Interviewer: How can a small helical protein grip a site that mixes greasy aromatic and aliphatic side chains with polar loop backbone and acidic groups? That is the problem this MBL fold metallo-hydrolase poses for a 79-residue minibinder.

The target sequence is: MSHRTDSLPESMPEGVLRRAADGSHWRTAGHTATGEQLYVLDGTPIETCPVWVRERETLLVDLTGGPLTTVAEGAAA

The starting binder is: SEKEEAERIIKEAKEFTEKLIKKYFKDLKQLKKQVKFILKLLRKRLSSEKYFEEAVREIRKLYEKYGLDFDEVYRDFLQ

Co-folded model of the target and the binder:
Amino acid sequence: MSHRTDSLPESMPEGVLRRAADGSHWRTAGHTATGEQLYVLDGTPIETCPVWVRERETLLVDLTGGPLTTVAEGAAA
Amino acid sequence: SEKEEAERIIKEAKEFTEKLIKKYFKDLKQLKKQVKFILKLLRKRLSSEKYFEEAVREIRKLYEKYGLDFDEVYRDFLQ
Repeated sequence: MSHRTDSLPESMPEGVLRRAADGSHWRTAGHTATGEQLYVLDGTPIETCPVWVRERETLLVDLTGGPLTTVAEGAAA
Repeated sequence: SEKEEAERIIKEAKEFTEKLIKKYFKDLKQLKKQVKFILKLLRKRLSSEKYFEEAVREIRKLYEKYGLDFDEVYRDFLQ
């Protein structure tokens, strides 16, 4: 049985919490047409925000000073 | 055009900032965080100082409309 799980460029669901190097928190917010991950600041009302508030990962890394890391917020605590 | 794009971004920033104020006026720390980020994005997205200054003026007017202190936020953004 070979059923391959395909990882597309758009692999993260929306709403995943990530932390930037400056301590700010971000949520995944879709992808560009070329597949680059987009983010909004945690707490941004994503359903009504302008498209330019969703920032590409490369620019967000530049704005915040370093790479993002995923934060487990997870759980049925 | 560049002018039309800037006018659209400024209009959207005004509308969105007003929504943020309504959402967070009882949590001014969160509002400041959000609006500082909006200012950073506007600085990168608007091609000229003229349009950025226009955007800042419009956001300041919104803060004044709601009785909020924009100078603290802007001073912190400039740092």

Designer: The binder's first two helices flank the target's W52, with helix 1 along the loop from G43 to P50 and helix 2 reaching the target's W26 and L63. All structures and effects here come from computation, not experiment.

Interviewer: What does the binder mutation F16->L do in the first round?

Designer: It is predicted to be tolerated, without gain, so F16 stays. On helix 1, the ring lies against the target's T44, P45, T48, C49, P50 and V53. Leucine keeps only P45 and V53, and binder I38 loses target W52. The contacts don't explain why this costs so little.

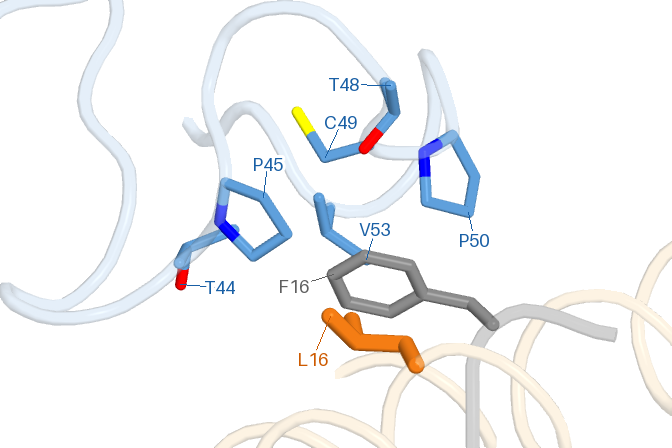
F16->L beside target T44, P45, T48, C49, P50 and V53, with the old side chain gray, the new one orange and target residues blue. Dashes in these pictures mark polar contacts in a single prediction; only those that persist from model to model count as bonds in the text.

Interviewer: And K19->S, further along that helix?

Designer: The calculation is indifferent, and the starting design stands. Lysine only grazes the target's T48, so little seems lost when serine makes no lasting contact.

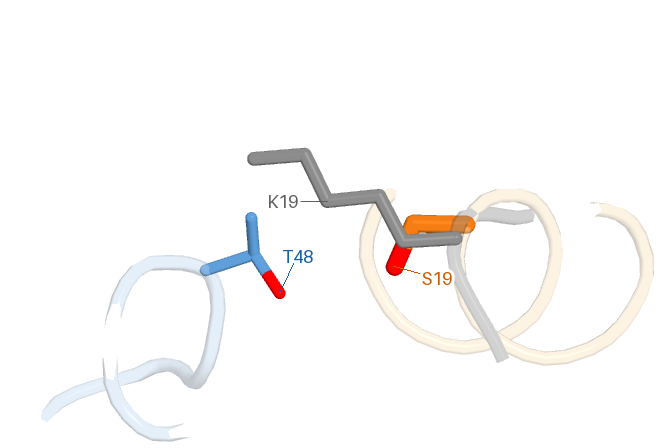
K19->S near target T48.

Interviewer: What about K19->I?

Designer: That is predicted to be strongly advantageous, and it becomes the best design so far. Isoleucine settles against the target's T48. Its branched hydrocarbon probably suits the threonine methyl group better than a flexible lysine or a short serine does.

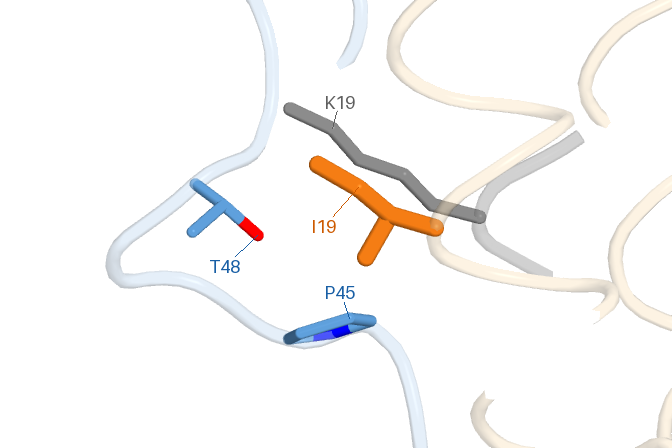
K19->I with target P45 and T48.

Interviewer: With I19 in place, how does A13->W fare?

Designer: It is heavily disfavored by the calculation. Alanine on helix 1 sits directly against the target's W52, and with tryptophan the binder cannot be placed reliably. I infer that there is no room for the large ring.

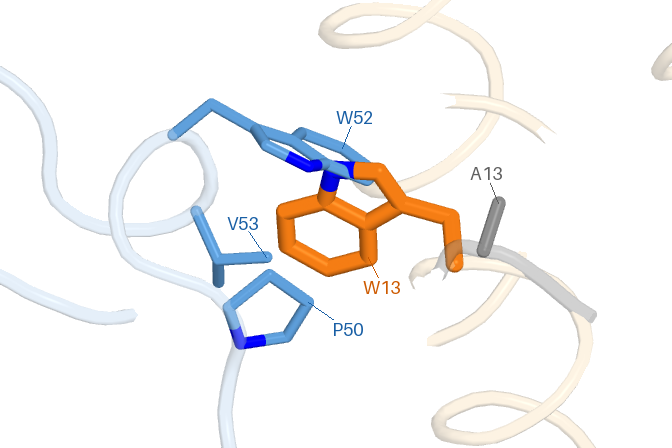
A13->W laid onto the earlier design's pose, with target P50, W52 and V53.

Interviewer: What happens with I19->K/K44->R?

Designer: The pair is predicted to be damaging and is dropped. Position 19 goes back to brushing the target's T48. On helix 2, K44 by now forms a salt bridge with target E55, which arginine preserves. Losing isoleucine is the likely cause, although arginine's own effect is not isolated.

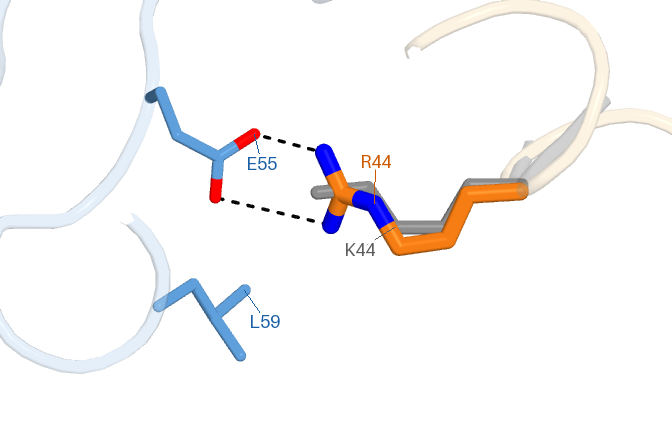
K44->R with target E55 and L59.

Interviewer: And reversing a charge on helix 3, with K61->E?

Designer: It comes out neutral and is not kept. Neither side chain has a stable contact with the target, which may be why the charge matters little.

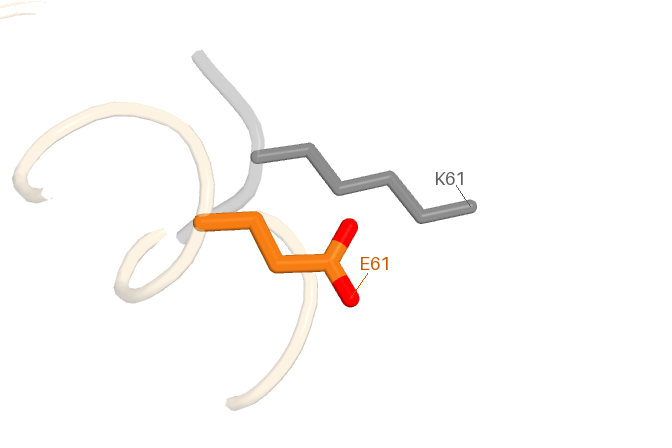
K61->E, with no target residue close enough to draw.

Interviewer: How about Y24->S/F37->W?

Designer: This round is disfavored by the calculation, so neither mutation is retained. On helix 1, serine loses the tyrosine's hydrogen bond to the backbone of target G43. On helix 2, tryptophan keeps the target's W26 but trades its L41 for E55 and L63. This round alone cannot assign the cost to either change.

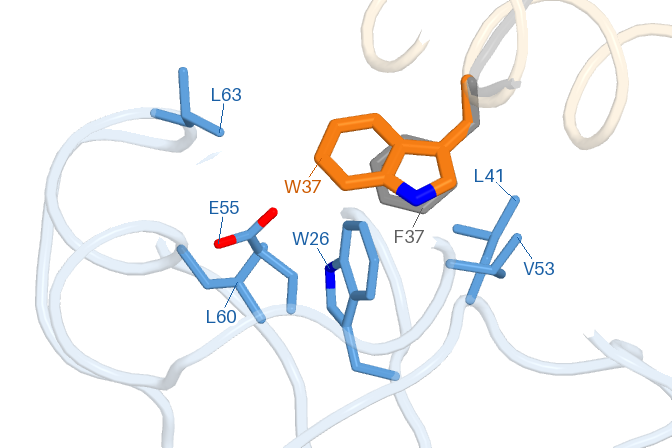
F37->W among target W26, L41, V53, E55, L60 and L63.

Interviewer: What of A13->W/K44->H?

Designer: It is predicted to be severely damaging. No dependable arrangement emerges, so the fate of the old contacts with target W52 and E55 is unknown. A13->W does the same alone, so we learn little about histidine.

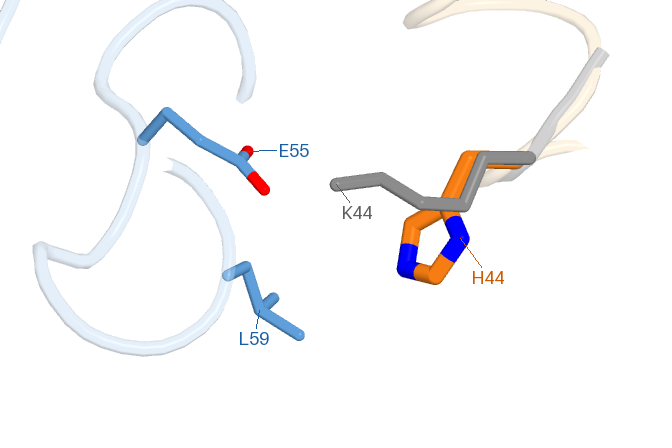
K44->H laid onto the earlier design's pose, with target E55 and L59.

Interviewer: And Y24->H by itself?

Designer: The calculation strongly disfavors it, and tyrosine stays. Histidine only skims the target's G43, without the backbone hydrogen bond. Like serine, it is probably too short to put a donor where the tyrosine hydroxyl reaches.

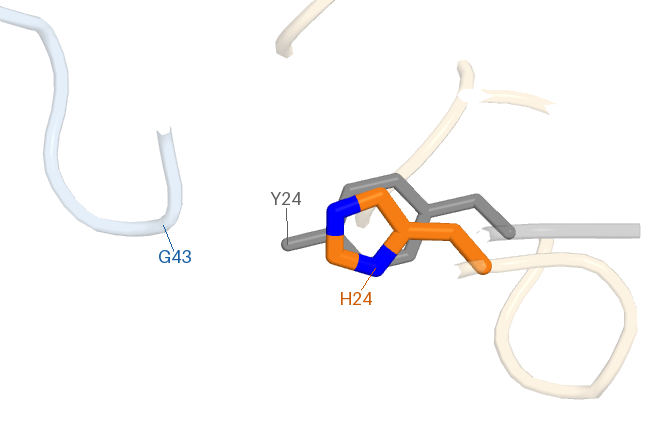
Y24->H near target G43.

Interviewer: What does F16->L do now that the binder carries I19?

Designer: This time it is predicted to be damaging. Leucine again holds only the target's P45 and V53, and its neighbors rearrange. Binder I19 gains P45, L20 moves from P45 to target G43, binder K23 also meets G43, and binder Q34 stops resting on target T44. A mutation tolerated in one background can be costly in another.

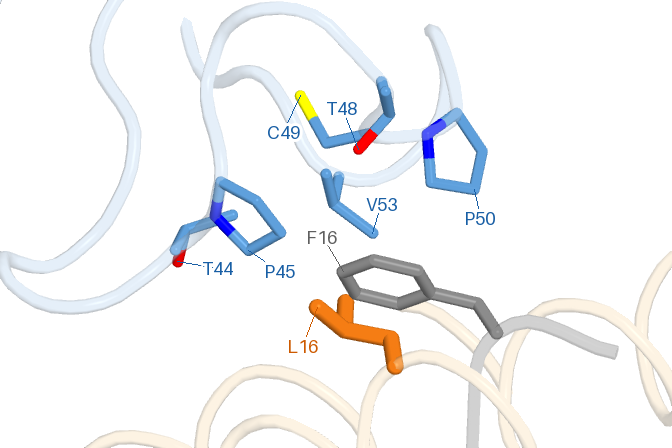
F16->L with target T44, P45, T48, C49, P50 and V53.

Interviewer: And F16->Y?

Designer: Tyrosine is disfavored too, so phenylalanine remains. The ring keeps most of its partners, but both it and binder Q34 lose their packing against target T44. The added hydroxyl may disturb a close fit along the loop.

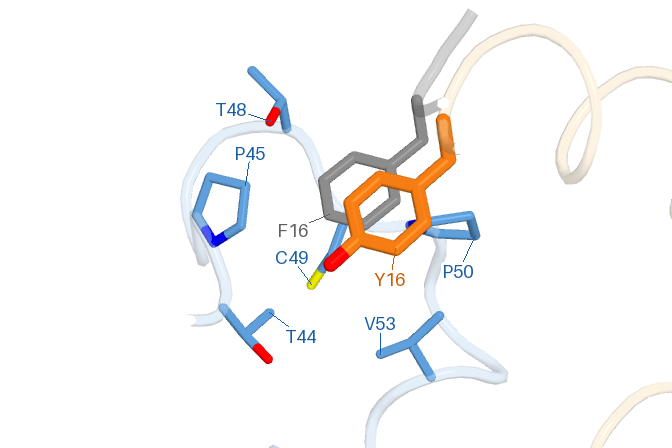
F16->Y with target T44, P45, T48, C49, P50 and V53.

Interviewer: What comes of A13->M?

Designer: It is predicted to be damaging, though less so than tryptophan. Methionine touches the target's W52 just as alanine does, so the contacts alone give no reason. Plausibly space is tight, and a flexible chain adapts better than a rigid ring while still being too large.

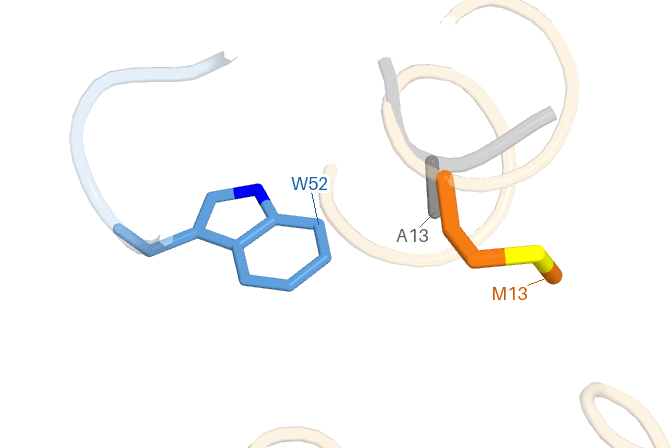
A13->M against target W52.

Interviewer: Next door, what about E12->H?

Designer: That is sharply disfavored by the calculation. Glutamate lies against the target's P50 and hydrogen-bonds to W52, whereas the histidine variant has no trustworthy placement. A carboxylate is a good acceptor for an indole NH, and histidine may not reproduce that geometry.

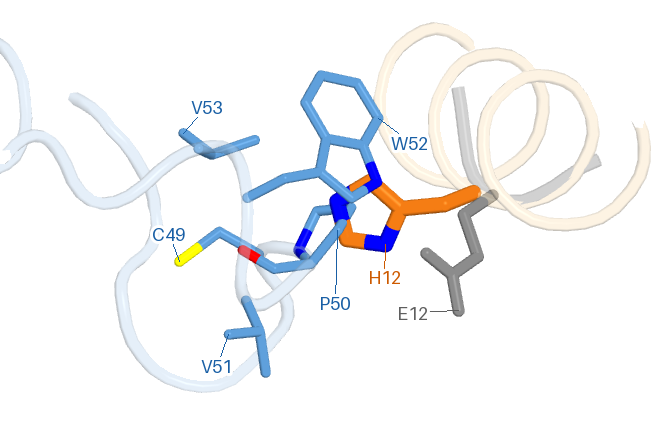
E12->H laid onto the earlier design's pose, with target C49, P50, V51, W52 and V53.

Interviewer: How does F37->W/L62->V turn out?

Designer: It is predicted to be advantageous, and both mutations join I19 in the best design so far. Tryptophan keeps phenylalanine's partners, target W26 and L41, and adds E55, L60 and L63. Binder position 62, on helix 3, has no steady contact before or after. The broader ring covering more hydrophobic surface is the likelier explanation, but valine's share is not separated out. The earlier pairing with Y24->S lacks both the bond to target G43 and the ring's contact with target L41, which may account for the difference.

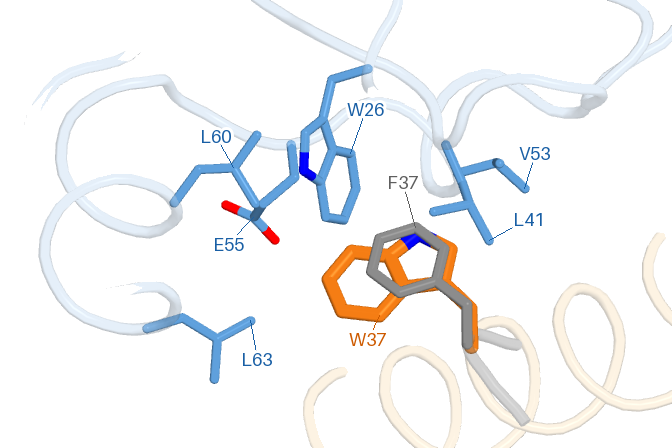
F37->W with target W26, L41, V53, E55, L60 and L63.

Interviewer: From that design, what does Q30->E do?

Designer: It is predicted to be tolerated but is not adopted. This helix 2 glutamine starts out bonded to the backbone of target D42, yet by now only brushes it. Glutamate is similarly marginal beside D42 and G43.

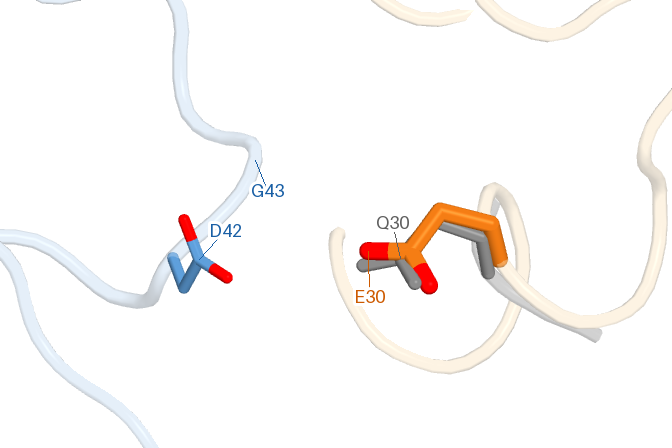
Q30->E near target D42 and G43.

Interviewer: And Q34->Y, a turn further on?

Designer: The calculation disfavors it by a wide margin. Glutamine hydrogen-bonds to the target's D42 backbone and to T44. Tyrosine leans on target L41 and T44 but makes neither bond, while binder F16, K33 and I38 lose target T44, L41 and V53, respectively. The slim amide seems to fit where a ring unsettles its neighbors.

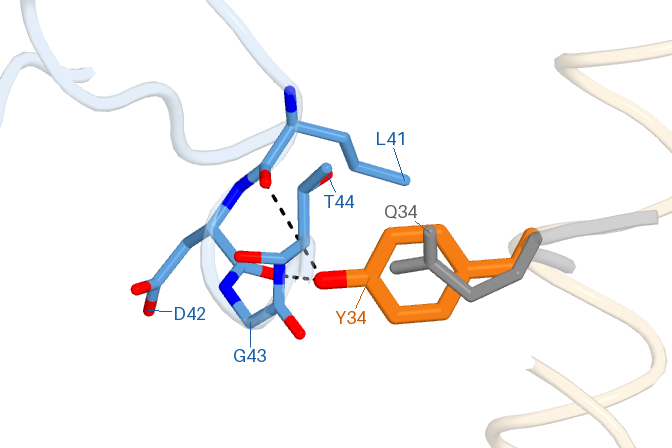
Q34->Y with target L41, D42, G43 and T44.

Interviewer: What about K26->G, in the binder's loop?

Designer: The prediction is essentially unchanged, and lysine stays. Neither residue engages the target steadily.

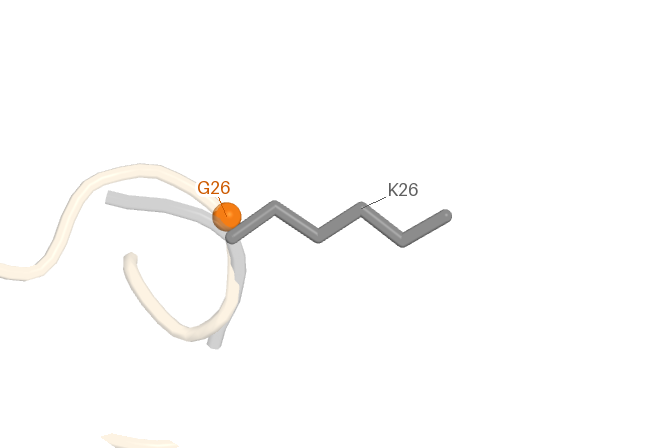
K26->G, with no target residue near enough to show.

Interviewer: And K14->R/K32->R?

Designer: Together they are predicted to be tolerated, with no gain to carry forward. These positions on helices 1 and 2 keep their positive charge and still form no persistent target contact.

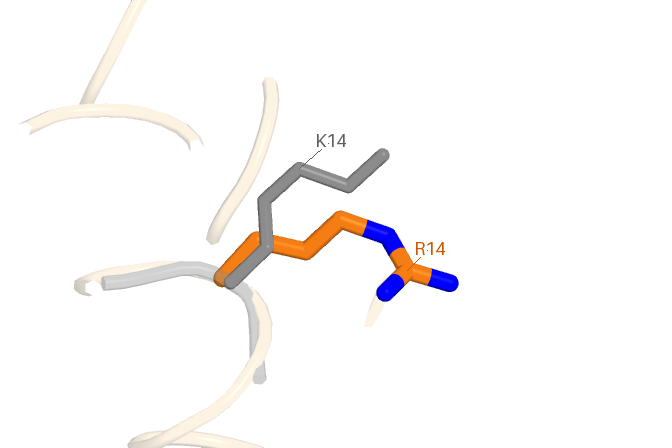
K14->R, with no target residue within drawing range.

Interviewer: What is the result of Q34->Y/R45->K?

Designer: The combination is predicted to be very damaging. Tyrosine does hydrogen-bond to target T44 here, but still misses the D42 backbone. On helix 2, lysine keeps arginine's salt bridge to target E55 but gives up its contact with W52. Binder L20, K33 and I38 also lose packing. Since Q34->Y is so costly alone, lysine's part is uncertain.

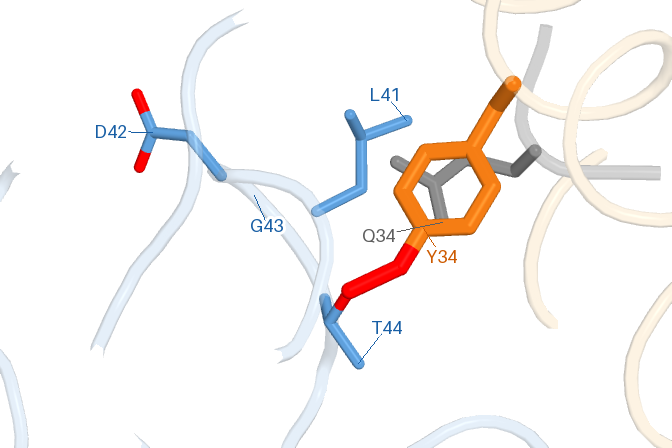
Q34->Y beside target L41, D42, G43 and T44.

Interviewer: Which design is best overall?

Designer: The one carrying K19->I/F37->W/L62->V, which is strongly favored over the start and has a confidently modelled interface.

Its sequence is: SEKEEAERIIKEAKEFTEILIKKYFKDLKQLKKQVKWILKLLRKRLSSEKYFEEAVREIRKVYEKYGLDFDEVYRDFLQ

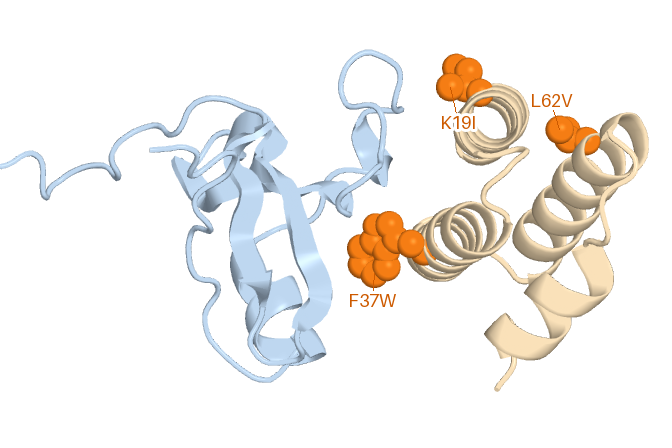
The final complex, with the target pale blue, the binder pale orange and the side chains changed by K19->I/F37->W/L62->V as orange spheres.

Interviewer: So what does this target want from a binder?

Designer: The predictions favor enclosing the target's W52 with binder I9, I38, L41, L42 and a small alanine at 13, while E12 supplies a hydrogen bond. Along the target's loop, they favor phenylalanine at binder position 16 and isoleucine at 19 for packing, with Y24 and Q34 bonding to the backbone. Tryptophan at 37, favored in company with V62, covers the patch around target W26, L60 and L63, and binder K44 and R45 pair with target E55.

They argue against bulk at binder position 13, histidine at 12, leucine or tyrosine at 16, shorter side chains at 24 and tyrosine at 34. The changes tried at 14, 26, 30, 32 and 61 make little predicted difference.